A phenylalanine projects from a helix of the HMA domain-containing protein from a Thermotogota bacterium, in a site that also takes in a loop and a neighbouring strand. This protein is the target, and the binder is a nanobody. Every structure and binding effect described here is computed, not measured.

Target sequence: MMNRLHILQFSQQLEESQAREIESLLEKLEGVIQAGVDADAGTLEVEYDDAVVSKFQIADFLKSHGYSVRV

Starting nanobody, numbered sequentially along its chain: QVQLVESGGGLVQAGGSLRLSCAASGITLSDYAVGWYRQAPGKERELVAGITTSGSNKYYADSVKGRFTISRDNAKNTVYLQMNSLKPEDTAVYYCAAEGGDPSDEDYWGQGTQVTVSS

The two are predicted to dock like this:
């Protein structure tokens, strides 16, 4: 088990309310430890347990909620 | 030099089965989460299945759940996608990807293998 930290780039501009929603959604996803979204930079910084979840799944989860990140 | 090479694609009748392989060189694949993606002409690439570094945590898209199985064989440095009960809508180029290790690492991608399912 190891915590992994990644910075992902959104494909879209975000409002602050969207950034807070994304953080809330990700913090409920099993294996995600912390998530921070910088709406101005369009970036997600996510820490997760790489034995439980991958950035591929995180990206796919966000896509299902209308948010695209580059993988 | 890191390489992921997919194999096992081909033409198969609906209801048939194929097993795809993703063989890695230049990395120890068991240290990486691996995803199988597919892309049909005119469609966005989609995640089909994933396996985490533990090897026991697996993900499947709803469209393939119950039909596809991802697995890994660490001794062969290979990840597999067993595809059963194939449908014409499974027709696509299938790619494997391994998740890079830190924020600045690139992911590794294979060049893809074609799967064509005829009715």
């Amino acid at each position: 088990m190891m915590n992994r930290l990644h910075i992902l780039q959104f494909s879209q501009q975000l409002e602050e309310s969207q950034a807070r929603e994304i953080e809330s959604l990700l913090e409920k996803l099993e294996g995600v430890i912390q998530a921070g979204v910088d709406a101005d930079a369009g970036t997600l910084e996510v820490e997760y347990d790489d034995a439980v979840v991958s950035k591929f799944q995180i990206a796919d989860f966000l896509k299902s909620h209308g948010y695209s990140v580059r993988v | 030099q890191v390489q992921l090479v997919e194999s096992g694609g081909g033409l198969v009748q609906a209801g048939g089965s194929l097993r795809l392989s993703c063989a890695a060189s230049g990395i120890t694949l068991s240290d990486y989460a691996v995803g199988w993606y597919r892309q049909a002409p005119g469609k966005e690439r989609e995640l089909v299945a994933g396996i985490t570094t533990s090897g026991s945590n697996k993900y499947y898209a709803d469209s393939v759940k119950g039909r596809f199985t991802i697995s890994r064989d660490n001794a062969k440095n290979t990840v597999y996608l067993q595809m059963n009960s194939l449908k014409p809508e499974d027709t696509a180029v299938y790619y494997c990807a391994a998740e890079g290790g830190d924020p600045s690492d690139e992911d590794y991608w294979g060049q893809g293998t074609q799967v064509t399912v005829s009715s």

That phenylalanine, target F56, is surrounded by binder Y37, L47, A97 and E99. The binder's CDR2 lies along the target loop from D50 to V53, while CDR3 reaches strand residues R4 and H6. Each design is compared with the current lead, initially the starting nanobody.

The first design makes S104L in CDR3, where serine has no lasting target contact. With this substitution, predicted binding improves, and the design becomes the current lead. Leucine rests against target I7, and the backbone of binder P103 gains hydrogen bonds to target H6 and I7. The nonpolar contact probably helps settle CDR3 along the strand.

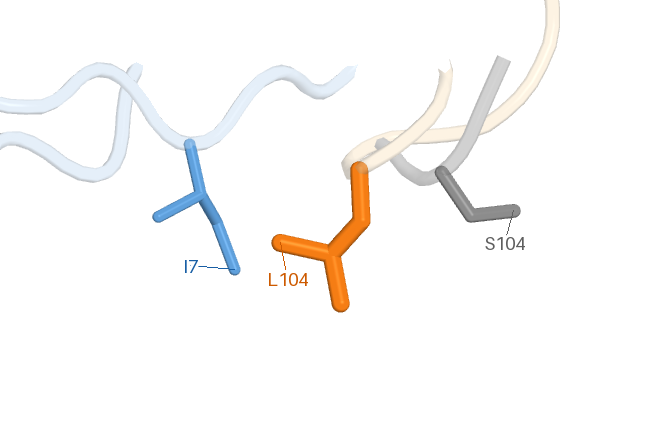
S104L beside target I7, with the old side chain gray, the new one orange and the target residue blue. Here and below, any dashes link polar atoms that lie close in one sampled model; some don't hold up in repeat predictions, and the text doesn't count them.

P103H replaces a proline that lies against target L5 and makes those backbone bonds. The binder bearing it is predicted to hold less well than the current lead. Histidine only grazes target H6, suggesting that the proline ring supplies both fit and a useful backbone shape.

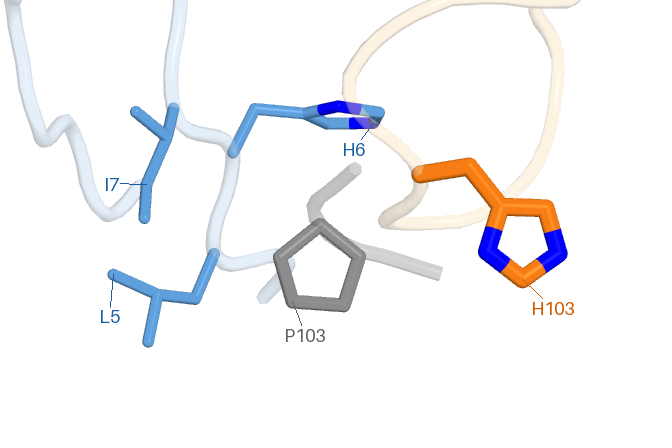
P103H with target L5, H6 and I7.

G101L enlarges a CDR3 glycine that just brushes target R4. It would seem to leave computed affinity higher, and it is kept. The backbone now hydrogen-bonds to R4, while CDR2 gains some contacts and loses others. Leucine shows no packing of its own, so the benefit may come from loop conformation.

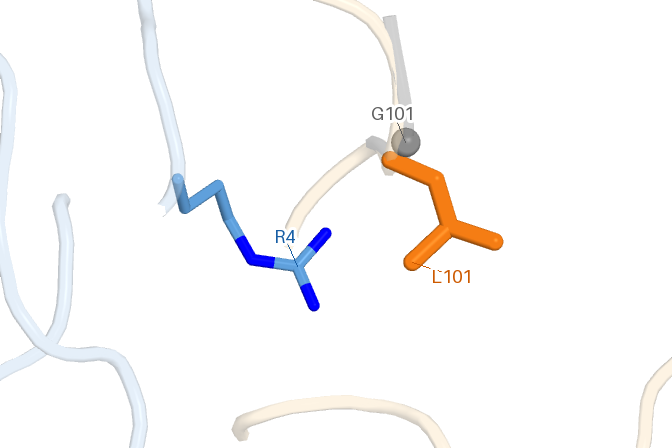
G101L with target R4.

G100A adds a methyl group to a glycine whose backbone bonds to target H6. If it were made, binding would probably be compromised. That bond disappears, as does the pairing of binder P103 with target I7, so this version of the loop seems to accommodate alanine poorly.

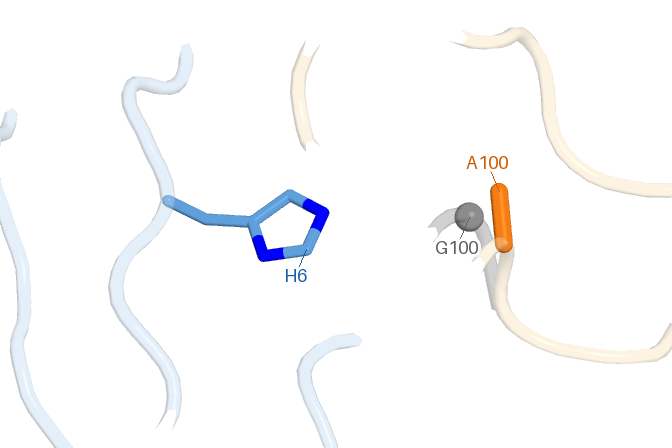
G100A with target H6.

In CDR1, G35N replaces a glycine at the fringe of target F56. This binder is predicted to stick far worse than the current lead. Asparagine presses against the ring, and binder E44 and R45 lose their bonds to target K63. A polar group crowded beside F56 may shift the framework.

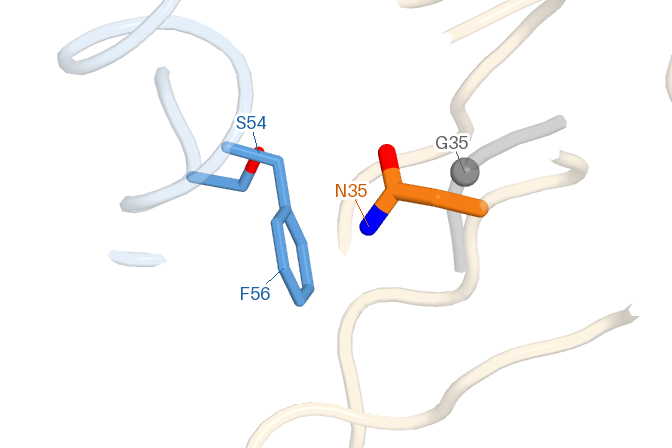
G35N with target S54 and F56.

G35I puts a nonpolar side chain at the same spot beside target F56. Predicted affinity ends up far lower. No reliable bound arrangement emerges, so contacts cannot be assigned, but the two results together suggest that the ring needs the room glycine leaves.

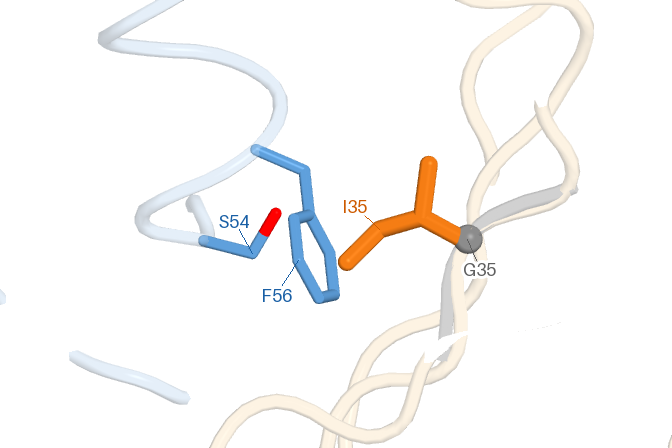
G35I laid onto the earlier design's pose, with target S54 and F56.

G100A+D102G changes both the glycine bonded to target H6 and an aspartate that skims target L5 and H6. With the pair, binding is expected to improve, and both join the current lead. A100 keeps the backbone bond, while G102 remains peripheral. Since alanine alone is unfavorable, removing the aspartate plausibly lets the loop accept it; D102G by itself is untested.

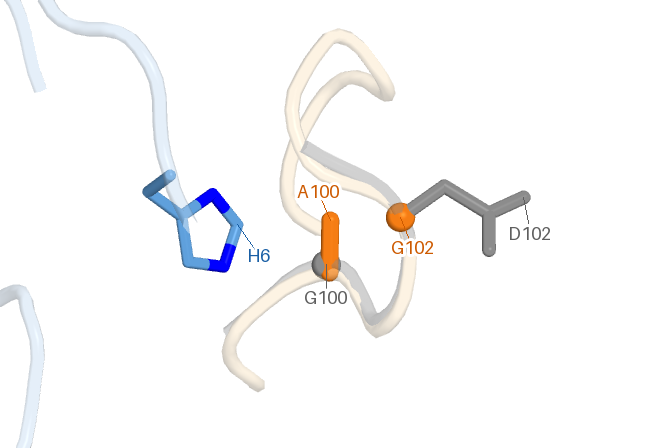
G100A+D102G with target H6.

K58T alters a CDR2 lysine that makes no persistent target contact. In the model, this binder holds about as well as the current lead, which stays unchanged. Threonine is equally uninvolved, consistent with a position outside the interface.

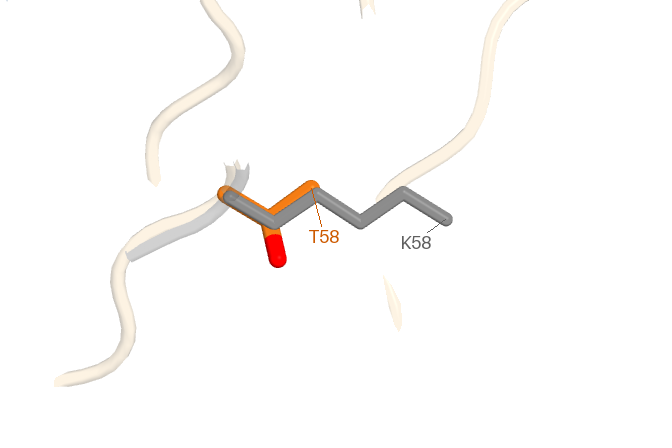
K58T, with no target residue near enough to draw.

G102S revisits the glycine that skims target L5 and H6. It appears to leave computed affinity about where it was, and is not adopted. Serine is just as peripheral, suggesting that glycine itself is not essential here. Binder L101, P103 and L104 lose strand contacts, while Y37 and E99 gain contacts with target V71 and S54, respectively, perhaps in compensation.

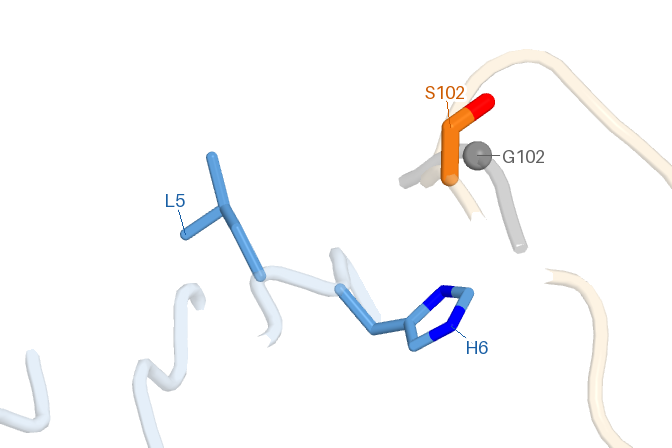
G102S with target L5 and H6.

Y32R+T53S changes a CDR1 tyrosine without a regular partner and a CDR2 threonine bonded to the backbone of target D50. If both were made, binding would probably be much the same, so neither is kept. Arginine finds no partner either. Serine adds hydrogen bonds to D50, and target R4 trades a bond with binder L101 for one with binder D31, without evident net benefit.

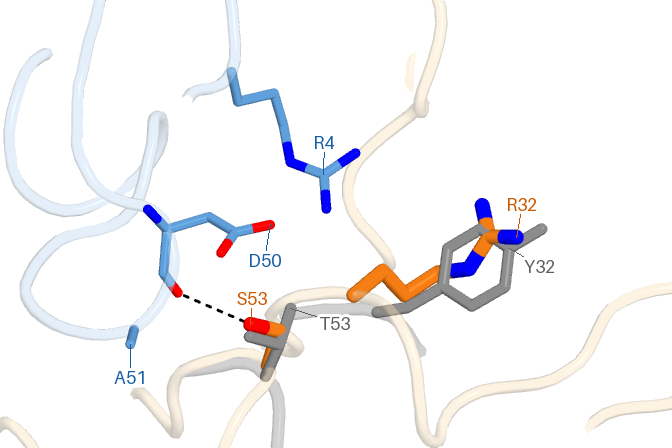
Y32R+T53S with target R4, D50 and A51.

T52R replaces a CDR2 threonine that nestles against target A51, V52 and V53 and bonds to the A51 backbone. The resulting binder is predicted to grip far less well than the current lead. Arginine bonds to target V52 and Q57 but leaves A51, and binder T53 loses its bond to target D50. The long side chain probably disturbs a close fit.

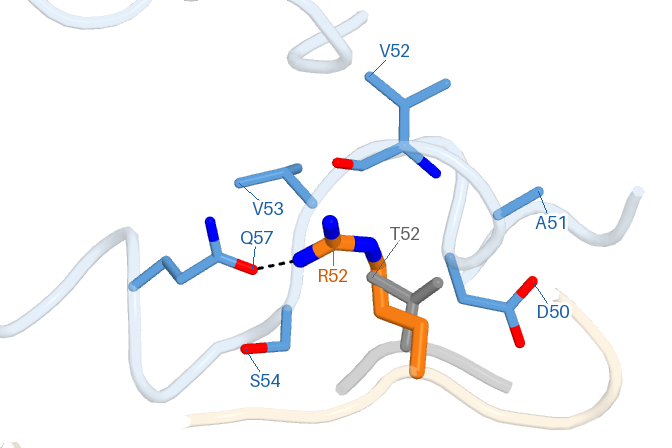
T52R with target D50 through S54 and Q57.

L104I exchanges the leucine resting on target I7 for its isomer. Modelled affinity stays about level, and leucine is retained. Isoleucine also covers I7, so either branching pattern seems to serve.

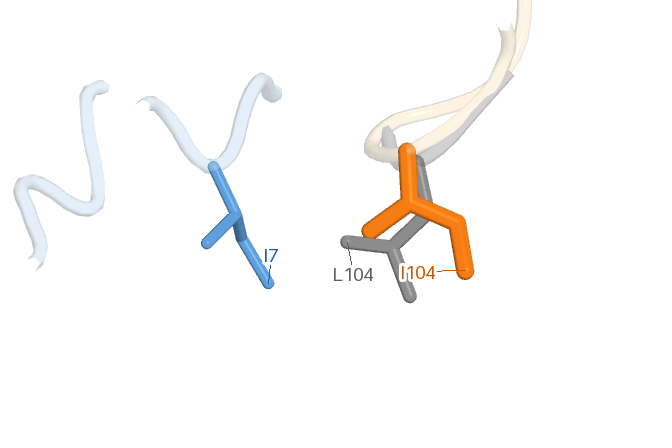
L104I with target I7.

T52G removes the side chain that fits against target A51, V52 and V53. Were it made, binding would probably be severely compromised. Glycine keeps no stable contact, and binder T53 again lets go of target D50. Taken with the arginine result, this points to a need for a compact side chain that both packs and hydrogen-bonds.

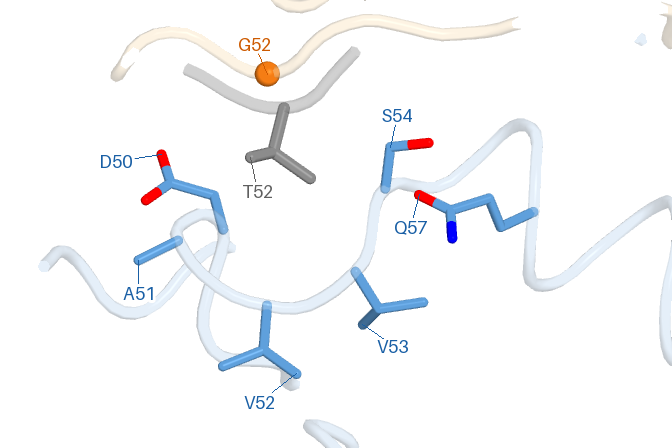
T52G with target D50 through S54 and Q57.

T53I takes the hydroxyl from the threonine bonded to the target D50 backbone. This binder is expected to stick about as well as the current lead, and does not replace it. Isoleucine leans on D50 instead, suggesting that the hydrogen bond is dispensable.

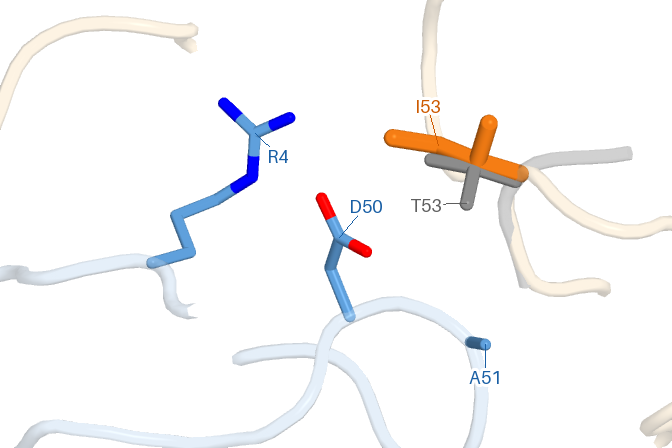
T53I with target R4, D50 and A51.

A100L+P103L changes the alanine bonded to target H6 and the proline that touches target L5 and pairs with I7. The pair would seem to leave predicted affinity much lower. L103 lies against L5, H6 and I7, but binder positions 100, 101 and 103 lose their backbone bonds to the strand, and only G102 gains one. Nonpolar bulk apparently cannot replace that alignment, though neither substitution can be singled out.

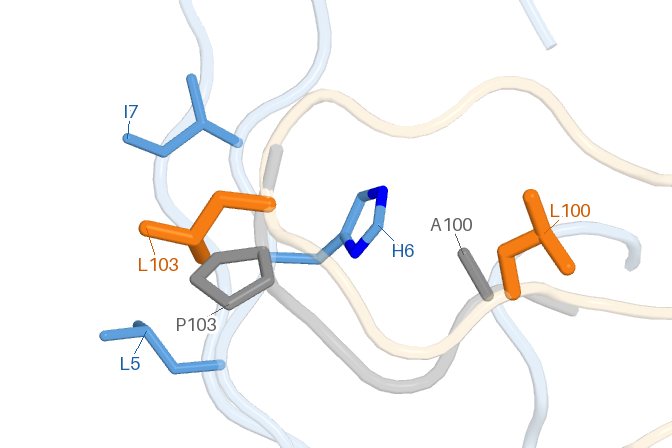
A100L+P103L with target L5, H6 and I7.

D107Y replaces a CDR3 aspartate that forms a salt bridge with target K55 and touches F56. If it were made, binding would be expected to suffer greatly. Tyrosine contacts target K55, F56 and V71, but the charge pair is gone, along with several CDR3 contacts to the strand. Lost charge and added bulk may both contribute.

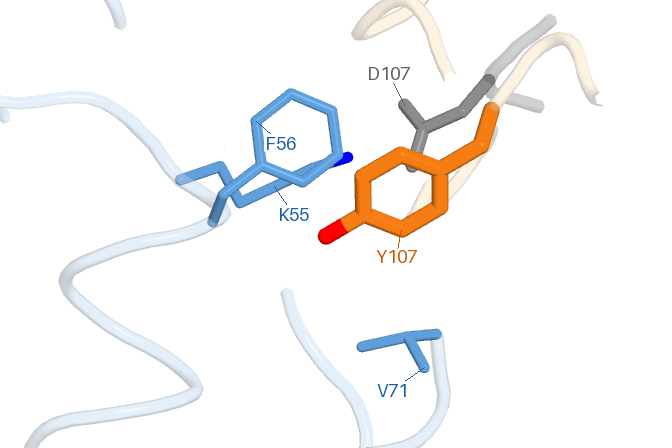
D107Y with target K55, F56 and V71.

N57F+L101M changes a CDR2 asparagine that touches target V52 and bonds to its backbone, along with the leucine whose backbone bonds to target R4. The binder bearing both is predicted to hold worse than the current lead. Phenylalanine still meets V52 but lacks the hydrogen bond, and methionine only brushes R4. Either loss could matter, despite new contacts from binder E99 and A100.

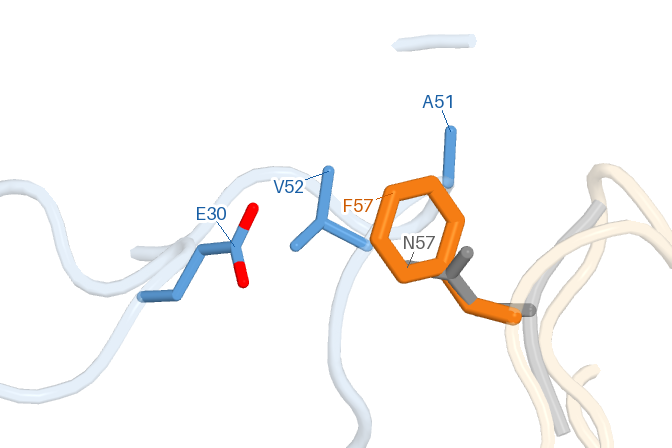
N57F with target E30, A51 and V52.

P103S opens up the position where proline touches target L5 and pairs with the I7 backbone. Computed affinity comes out far lower. Serine hardly reaches the strand, and binder A100 and L104 lose their hold on target H6 and I7. As with histidine, losing proline's rigidity probably unsettles the surrounding loop.

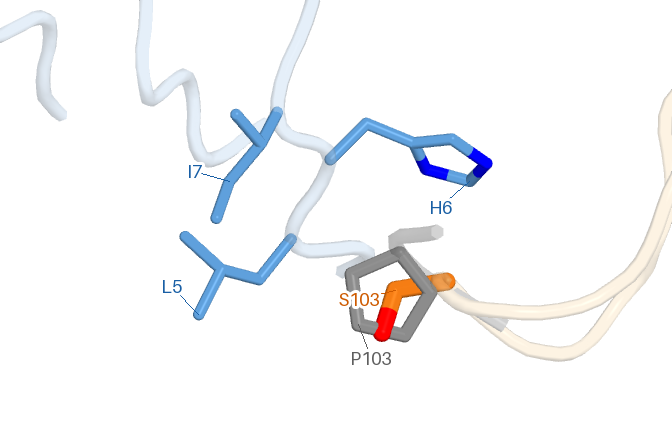
P103S with target L5, H6 and I7.

The best design overall carries G100A+G101L+D102G+S104L. It is predicted to bind far better than the starting nanobody, and its interface is modelled with confidence.

Final sequence: QVQLVESGGGLVQAGGSLRLSCAASGITLSDYAVGWYRQAPGKERELVAGITTSGSNKYYADSVKGRFTISRDNAKNTVYLQMNSLKPEDTAVYYCAAEALGPLDEDYWGQGTQVTVSS

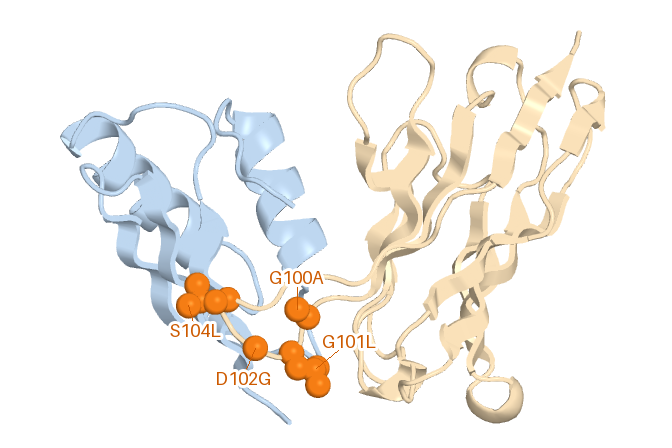
The final complex, with the target pale blue, the binder pale orange and side chains that differ from the start as orange spheres.

The predictions favor a binder that encloses target F56 with Y37, L47, A97 and E99 and leaves it room with glycine at 35. Around this core, acidic binder residues E44, E99 and D107 pair with target K63, R4 and K55, respectively, although only D107 is probed directly. Against the target loop, the models prefer a compact threonine at binder position 52 and possibly asparagine at 57, while 53 and 58 are more tolerant.

Along the target strand, they favor a CDR3 shaped for backbone hydrogen bonding: a small residue at 100, leucine at 101, glycine or serine at 102, proline at 103, and leucine or isoleucine at 104 to cover target I7. They argue against filling position 35, greatly enlarging or removing the side chain at 52, combining alanine at 100 with aspartate at 102, replacing proline at 103, or trading the charge at 107 for aromatic bulk.